Reshaping a nanobody against an ArsR family regulator

A lysine at the end of a helix stands out in this binding site, on an ArsR family transcriptional regulator from Ferrovibrio. In the starting model, all three of the nanobody's binding loops, CDR1, CDR2 and CDR3, converge on it. Beside it lie a hydrophobic patch and the target's C-terminal tail.

Target sequence: MSSFDQTIAEHRRLAILRVLTKAPGHSANCSLLTDATNHLGVAGTRDQVRGDMRWLSDQGLVTLEELRHLLVARITQAGVDVAGGLSRRDGVKKPSPADSL

Starting nanobody: EVQLVESGGGLVQPGGSLRLSCTASGMVSRVLEMGWYRQAPGNQRELAATINLFGHTTYADSVKGRFTISRDKNTVYLQMNSLKPEDTAVYYCHLEKLERVDLVANYWGQGTQVTVSS

Predicted starting complex, target first:
């Protein structure tokens, strides 16, 4: 599974983690995550975002719960470390170092 | 590329108020957070206030209750009330955005001087 779709999913997973680090309580539902990641320029349907949320949970990078019939993710410390580039996880795009311009 | 232009600094008496403005121009998209940092002579630059893409605000303990950050489109404001001599510093506008999905960029303004004279 080395396709353009896998590349997009890796970028979307990084975007999800980044959005979660900014969210109040470090958590967000799938609807908000879909809207936020698309706003940040990373394409994805709600079903694709749900799939990535489950994938991230399987990796220990988020925890999941269902609230009011929406899937909710909360980022773990492992997820924070991956989002910041302190550790690496195959299947999540590696963040580039942030620069001041 | 993003440019940040601050305004609203100046000289004010203790207890007074100032309102800082910062307007972002250029490729202003995919903004994660905007805010204000300050640096007094001889000190490190420190966070004063931020507002992120969710509208969630964060304040340094030293300014809570006195400063209010807000954002309207590409302009961020810092309302500073009950100013104290300790608030004297250069105030820098900051913007954090995605340049690419994998690259976070940080932009800084040139700074605006705030002086609270005793």
């Amino acid at each position: 599974m080395s396709s353009f779709d896998q590349t997009i999913a890796e970028h979307r997973r990084l975007a999800i983690l980044r959005v979660l680090t900014k969210a109040p309580g470090h958590s967000a539902n799938c609807s908000l995550l879909t809207d936020a990641t698309n706003h940040l320029g990373v394409a994805g349907t709600r079903d694709q975002v749900r799939g990535d949320m489950r994938w991230l949970s399987d990796q220990g990078l988020v925890t999941l719960e269902e609230l009011r019939h929406l899937l909710v993710a909360r980022i773990t410390q492992a997820g924070v470390d991956v989002a910041g580039g302190l550790s690496r996880r195959d299947g999540v795009k590696k963040p580039s170092p942030a620069d001041s311009l | 590329e993003v440019q940040l232009v601050e305004s609203g600094g100046g000289l004010v008496q203790p207890g007074g108020s100032l309102r800082l403005s910062c307007t972002a121009s250029g490729m202003v998209s995919r903004v994660l957070e905007m805010g204000w940092y300050r640096q007094a002579p001889g000190n490190q630059r420190e966070l004063a206030a931020t507002i992120n893409l969710f509208g969630h605000t964060t304040y340094a303990d030293s300014v809570k209750g006195r400063f209010t950050i807000s954002r309207d489109k590409n302009t961020v404001y810092l309302q500073m009330n009950s100013l104290k001599p300790e608030d004297t510093a250069v105030y820098y506008c900051h913007l954090e955005k995605l340049e690419r999905v994998d690259l976070v960029a940080n932009y800084w303004g040139q700074g605006t001087q705030v002086t609270v004279s005793s």

The structures here are computed, and every effect on binding is a judgment drawn from those models rather than a measurement. Numbering runs sequentially along each chain, with no antibody scheme. Each mutant carries one replacement and is compared with the reference, the best design up to that point.

Up, down or flat: how does D102F affect predicted binding? Result: Down, sharply. The binder's Asp102, in CDR3, hydrogen-bonds to the target's Arg18 and Ser96 and rests against Lys93. With phenylalanine, no reliable pose emerges. A large, uncharged ring is probably a poor match for this polar, positively charged spot.

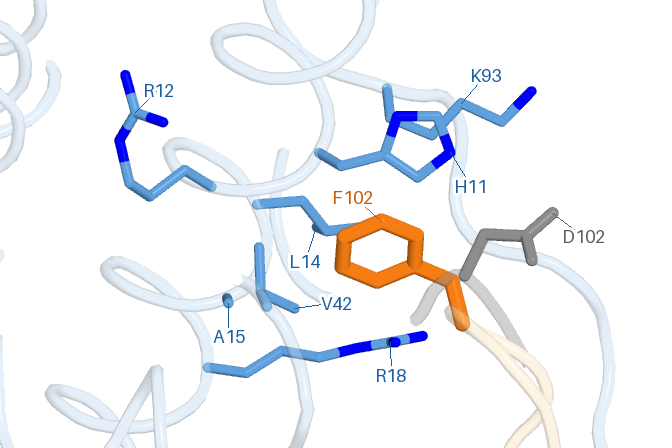
D102F near the target's Arg18 and Lys93, with the old side chain gray, the new one orange and target residues blue. Each close-up shows one of several predicted models, with close polar atoms joined by dashes; the description keeps to bonds found in a majority of the models.

What is the expected binding outcome of E96Y? Result: Probably much weaker binding. The binder's Glu96, also in CDR3, forms a salt bridge with that central lysine, the target's Lys22. Tyrosine removes the negative charge and adds bulk, and the mutant cannot be placed with confidence.

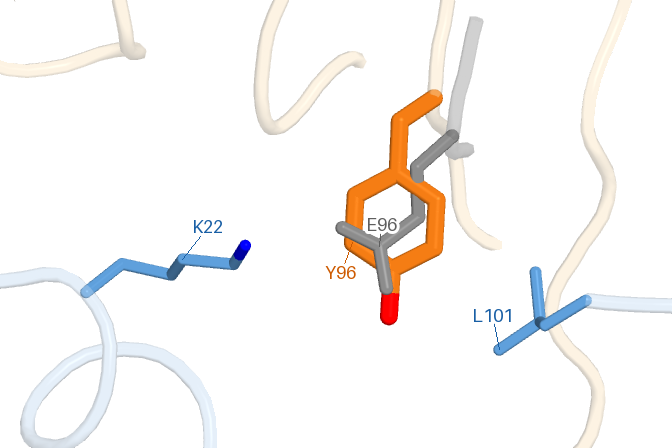
E96Y with the target's Lys22 and Leu101.

Does E96L reduce the binder's predicted affinity? Result: Yes, it seems to fall steeply. Leucine is much closer to glutamate in size, yet the pose is again uncertain. That points to the lost salt bridge with the target's Lys22 as the shared problem, more than bulk.

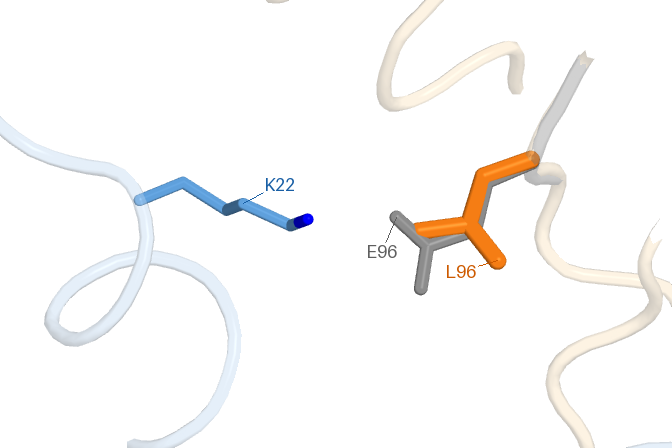
E96L, laid onto the earlier design's pose, beside the target's Lys22.

Where does R30W stand against the reference in modelled binding? Result: Far behind. The binder's Arg30, in CDR1, lies against the target's Leu40. Tryptophan might seem a natural partner for leucine, but it yields no dependable pose. Its rigid rings may not settle where a flexible, polar side chain can.

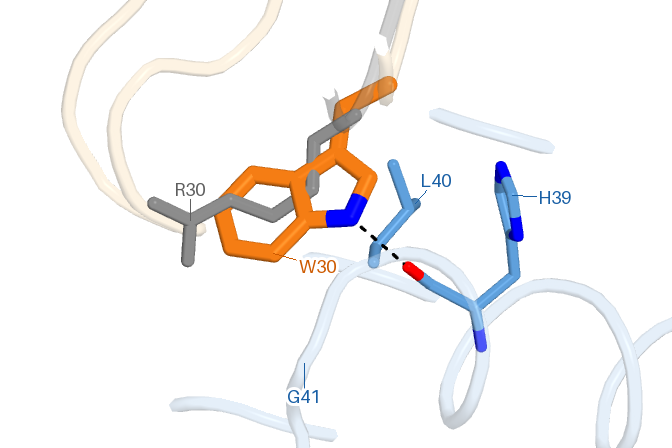
R30W beside the target's His39, Leu40 and Gly41.

Is F54Y predicted to make the binder stickier? Result: No, much less sticky. The binder's Phe54, in CDR2, nestles among the target's Val19, Lys22, Ala23, Pro24 and Leu32. Tyrosine adds only a hydroxyl, but the model finds no convincing arrangement. This largely hydrophobic pocket may lack both room and a partner for that group.

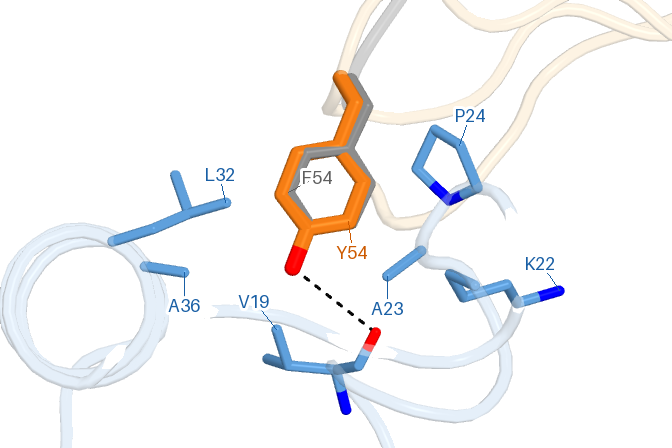
F54Y among the target's Val19, Lys22, Ala23, Pro24 and Leu32.

Does D102E send predicted binding up, down or nowhere? Result: Up. Glutamate keeps this CDR3 position's backbone hydrogen bonds to the target's Arg18 and Ser96, and its contact with Lys93. A second hydrogen bond to Ser96 goes, while the binder's neighboring Val101 gains contact with the target's Ala15. The longer side chain may let the loop seat better while preserving its charge. This mutant becomes the reference.

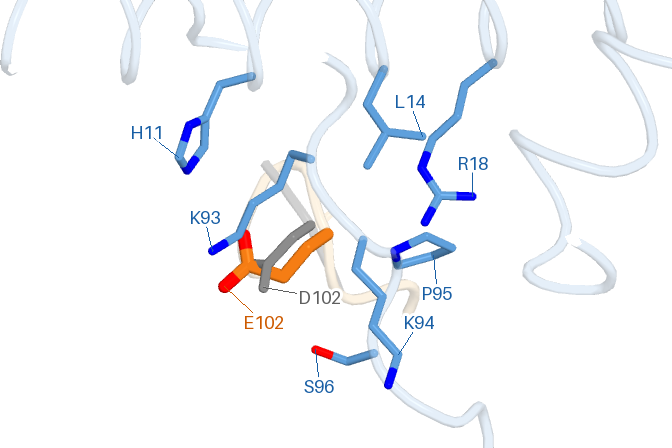
D102E with the target's Arg18, Lys93, Pro95 and Ser96.

What binding outcome should we expect from R30L? Result: Probably a large loss. Leucine touches the target's Leu40 just as arginine does, so the contacts do not explain the drop. Taken with tryptophan, it suggests that this CDR1 position dislikes hydrophobic side chains.

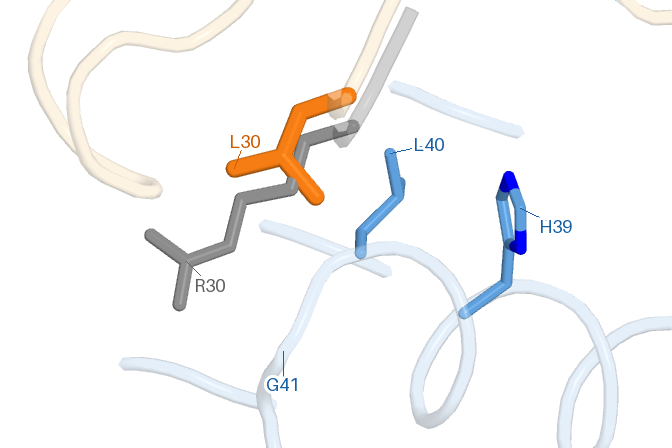
R30L next to the target's His39, Leu40 and Gly41.

Does R30S lower the computed affinity? Result: No, it seems steady. Serine keeps the contact with the target's Leu40 and adds a hydrogen bond to its backbone, while the binder's Val101 picks up the target's Leu14. Polarity may therefore matter more here than length or charge. With no clear gain, the reference keeps Arg30.

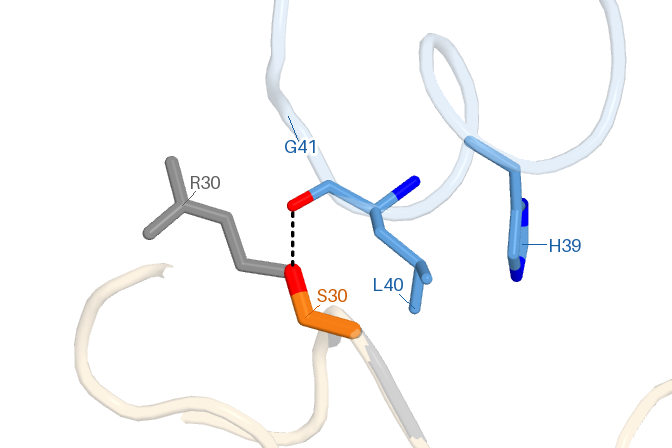
R30S alongside the target's His39, Leu40 and Gly41.

Where does L103H rank in predicted binding? Result: Ahead of the reference. The binder's Leu103, in CDR3, rests on the target's Ser96, whereas histidine only grazes Arg18, Ser96, Pro97 and Asp99. The gains appear elsewhere: the binder's His94 meets the target's Leu101, its Leu98 meets Arg18, and its Asn106 hydrogen-bonds to the backbone of Asp99. A polar ring may help the loop and the target's tail settle together. The reference now carries D102E and L103H.

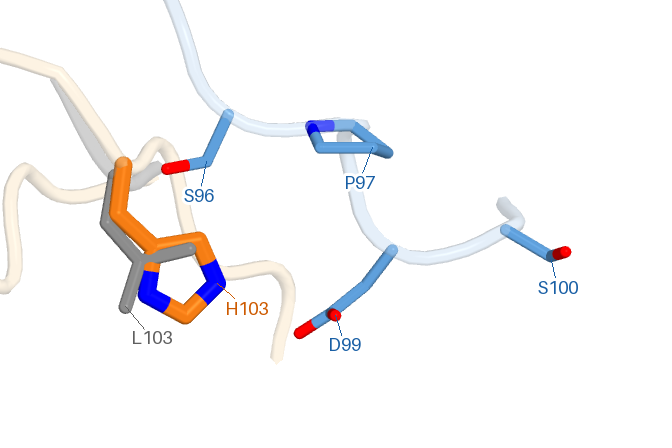
L103H near the target's Ser96, Pro97, Asp99 and Ser100.

Does N106D make the binder stickier in the model? Result: No, less sticky. Aspartate trades this CDR3 asparagine's hydrogen bond to the target's Asp99 backbone for contact with the target's Leu101. The binder's His94 and Leu98 also lose their contacts with Leu101 and Arg18, respectively. Unlike asparagine, aspartate has no side-chain donor, and its charge may be unwelcome near Asp99.

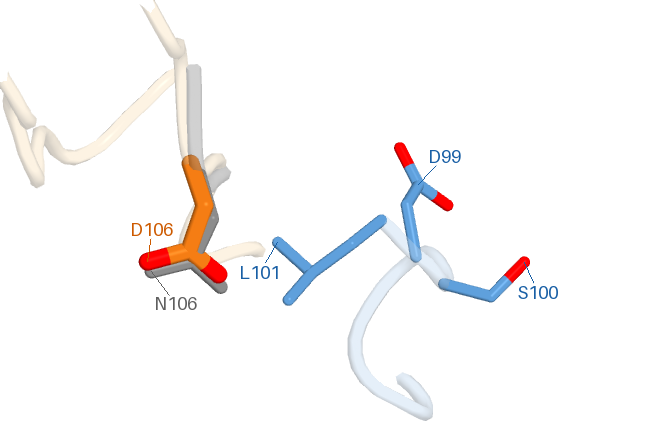
N106D with the target's Asp99, Ser100 and Leu101.

Up, down or flat: what does L98Y do to computed binding? Result: Down, a long way. Leucine and tyrosine at this CDR3 position both lie against the target's Arg18 and Leu40, but with tyrosine the binder's Val101 loses the target's Ala15. The larger ring may nudge the loop away from the helix.

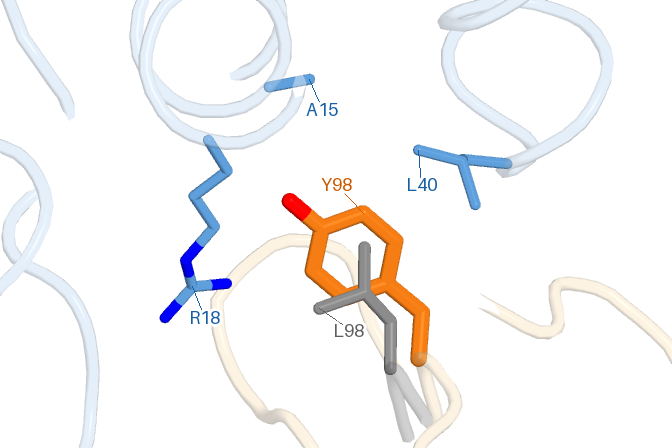
L98Y among the target's Ala15, Arg18 and Leu40.

What is N106R expected to do to binding? Result: Probably weaken it. Asparagine's hydrogen bond gives way to backbone-to-backbone bonds with the target's Asp99 and Leu101, and the binder's His94 and Trp108 both lose touch with that leucine. An opposite charge near Asp99 brings no salt bridge, and the new bonds apparently fail to make up for the lost packing.

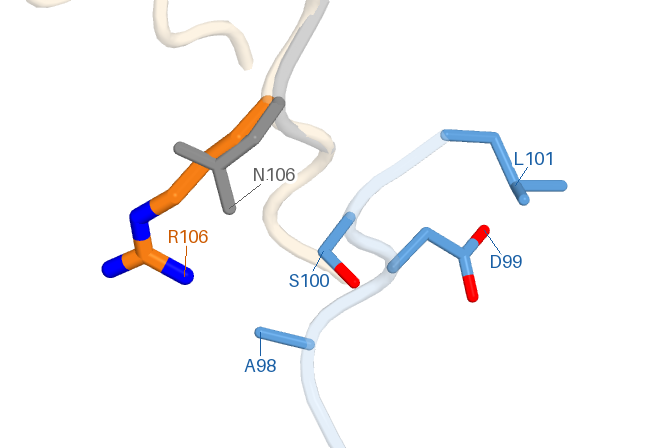
N106R beside the target's Ala98, Asp99, Ser100 and Leu101.

Does V101L reduce predicted affinity? Result: Yes, it seems to drop a great deal. The binder's Val101, in CDR3, fits against the target's His11, Ala15 and Val42. Leucine keeps His11 and the backbone hydrogen bond to Arg18 but loses the other two contacts, even as the binder's His103 gains a bond to the target's Pro97 backbone. One extra carbon and a different branch point seem enough to spoil the fit.

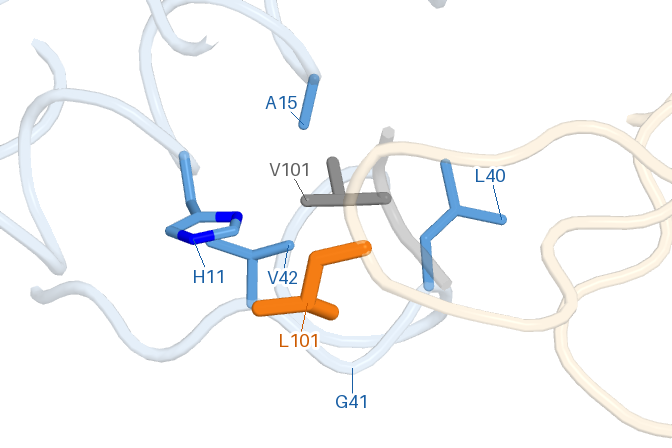
V101L with the target's His11, Ala15 and Val42.

Where does V101W fall in modelled binding? Result: Far behind the reference. Tryptophan reaches the target's His11 and Val42 but gives up Ala15 and the hydrogen bond to Arg18. The binder's Glu102 gains a hydrogen bond and packing with His11 while losing its backbone bond to the target's Ser96. Both larger side chains lose Ala15, suggesting a recess sized for valine.

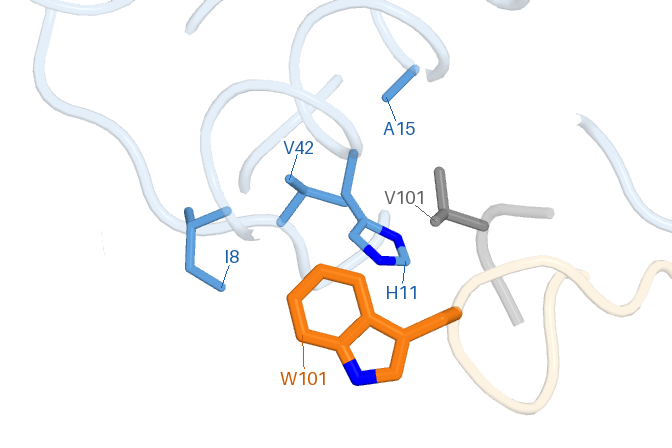
V101W against the target's Ile8, His11, Ala15 and Val42.

Is the binder predicted to be stickier with N106A? Result: No, far less sticky. Like arginine, alanine swaps asparagine's hydrogen bond for backbone bonds to the target's Asp99 and Leu101. The binder's Arg30 gains a bond to the target's Leu40 backbone, but its His94 again loses Leu101. All three replacements at 106 share that loss, so asparagine may help position the tail, though the contacts leave unclear why alanine fares worst.

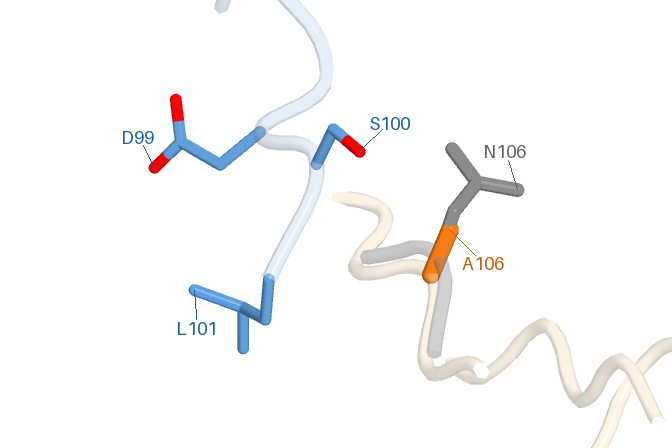
N106A near the target's Asp99, Ser100 and Leu101.

Is predicted binding up, down or flat with H103S? Result: Down. Histidine at this CDR3 position brushes the target's Arg18, Ser96, Pro97 and Asp99, while serine brushes only the first two. The binder's Val101 also loses the target's Ala15. Polarity alone seems insufficient, and histidine's reach may help steady the loop.

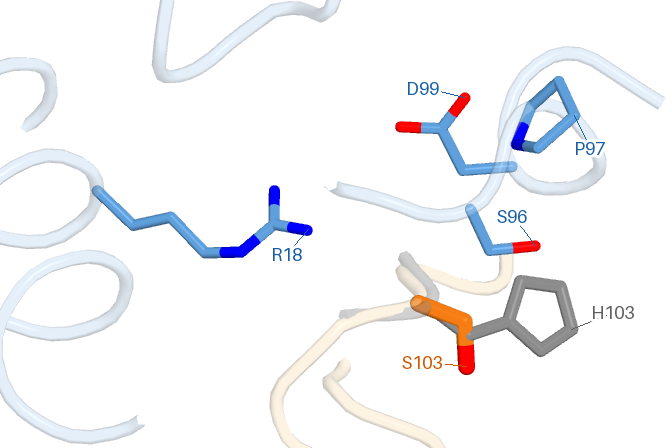
H103S with the target's Arg18, Ser96, Pro97 and Asp99.

What outcome is expected for binding with E96D? Result: Probably a large decline. Aspartate keeps the charge but is one carbon shorter, and the salt bridge with the target's Lys22 dwindles to a faint touch. The binder's Leu98, further along CDR3, also loses the target's Arg18. This position appears to need reach as well as charge.

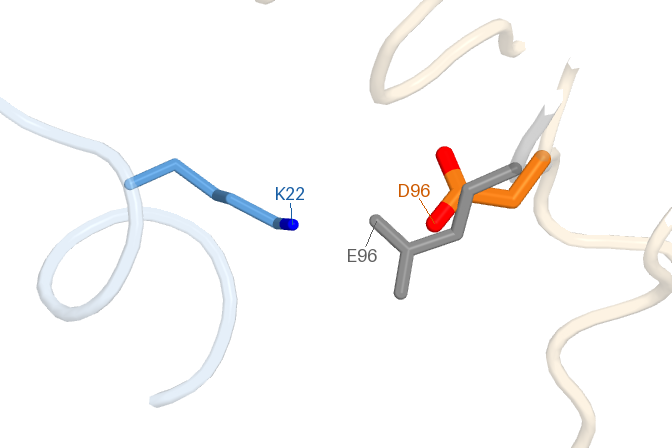
E96D beside the target's Lys22.

Does L32N cost the binder any computed affinity? Result: Yes, it seems to cost a lot. The binder's Leu32, in CDR1, touches the target's Lys22 and Leu40, while asparagine holds only Lys22. The binder's Leu53 gains contact with Leu40, apparently without compensating. A polar amide is probably a poor cover for that hydrophobic surface.

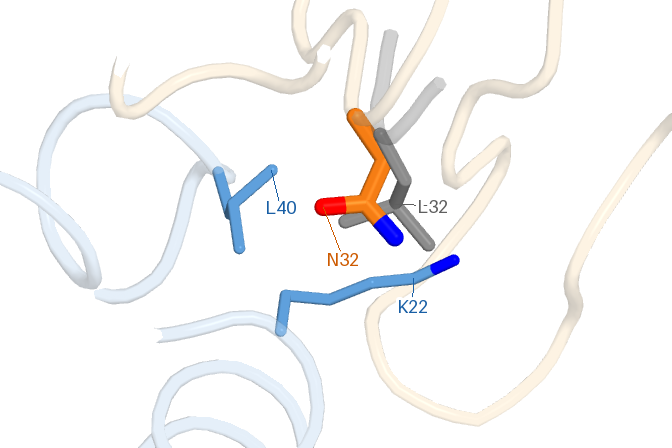
L32N with the target's Lys22 and Leu40.

Where does F54L stand in predicted binding? Result: Ahead of the reference. Leucine keeps this CDR2 position's contacts with the target's Val19, Ala23 and Leu32 and lets go of Lys22 and Pro24. Next door, the binder's Leu53 gains the target's Leu40. A smaller hydrophobic side chain may let the loop sit more snugly, which fits the poor showing of the larger tyrosine. This replacement is kept.

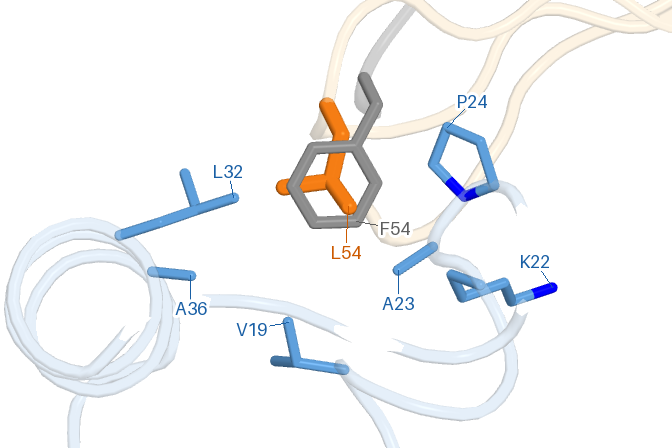
F54L among the target's Val19, Lys22, Ala23, Pro24 and Leu32.

The best design overall combines F54L, D102E and L103H. It is predicted to bind far better than the starting nanobody, with a confidently modelled interface in which its His103 now hydrogen-bonds to the target's Asp99.

Final nanobody: EVQLVESGGGLVQPGGSLRLSCTASGMVSRVLEMGWYRQAPGNQRELAATINLLGHTTYADSVKGRFTISRDKNTVYLQMNSLKPEDTAVYYCHLEKLERVEHVANYWGQGTQVTVSS

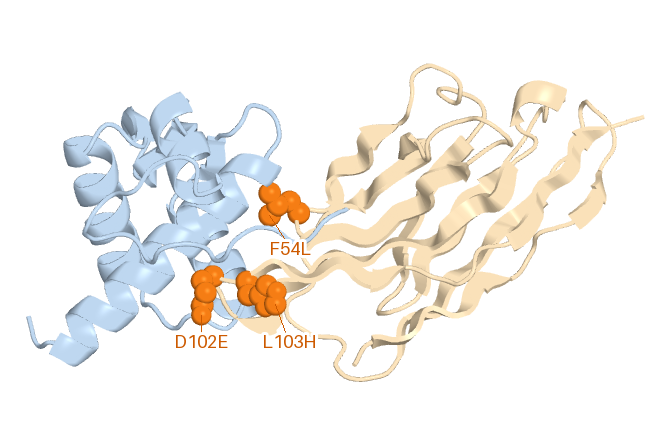
The whole final complex, with the target pale blue, the binder pale orange and the side chains that differ from the start as orange spheres.

So what does this target want? The predictions favor acidic partners for its Lys22, supplied by the binder's Glu96 and the untested Glu33. Around that salt-bridge center they favor modestly sized hydrophobic side chains on the binder: Leu32 and Leu98 against the target's Leu40, Leu54 in the pocket by Val19, and Val101 against His11, Ala15 and Val42.

Toward the target's tail, they favor polar binder residues: glutamate at 102 near Lys93, histidine at 103 near Asp99, and asparagine at 106, although that last residue makes no direct contact in the final model. Binder position 30 accepts arginine or serine.

The models argue against shortening or neutralizing the binder's Glu96, making position 30 hydrophobic or position 32 polar, enlarging positions 54, 98 or 101, and putting an aromatic ring at 102. Across this site, they favor a close match of length and polarity over added bulk.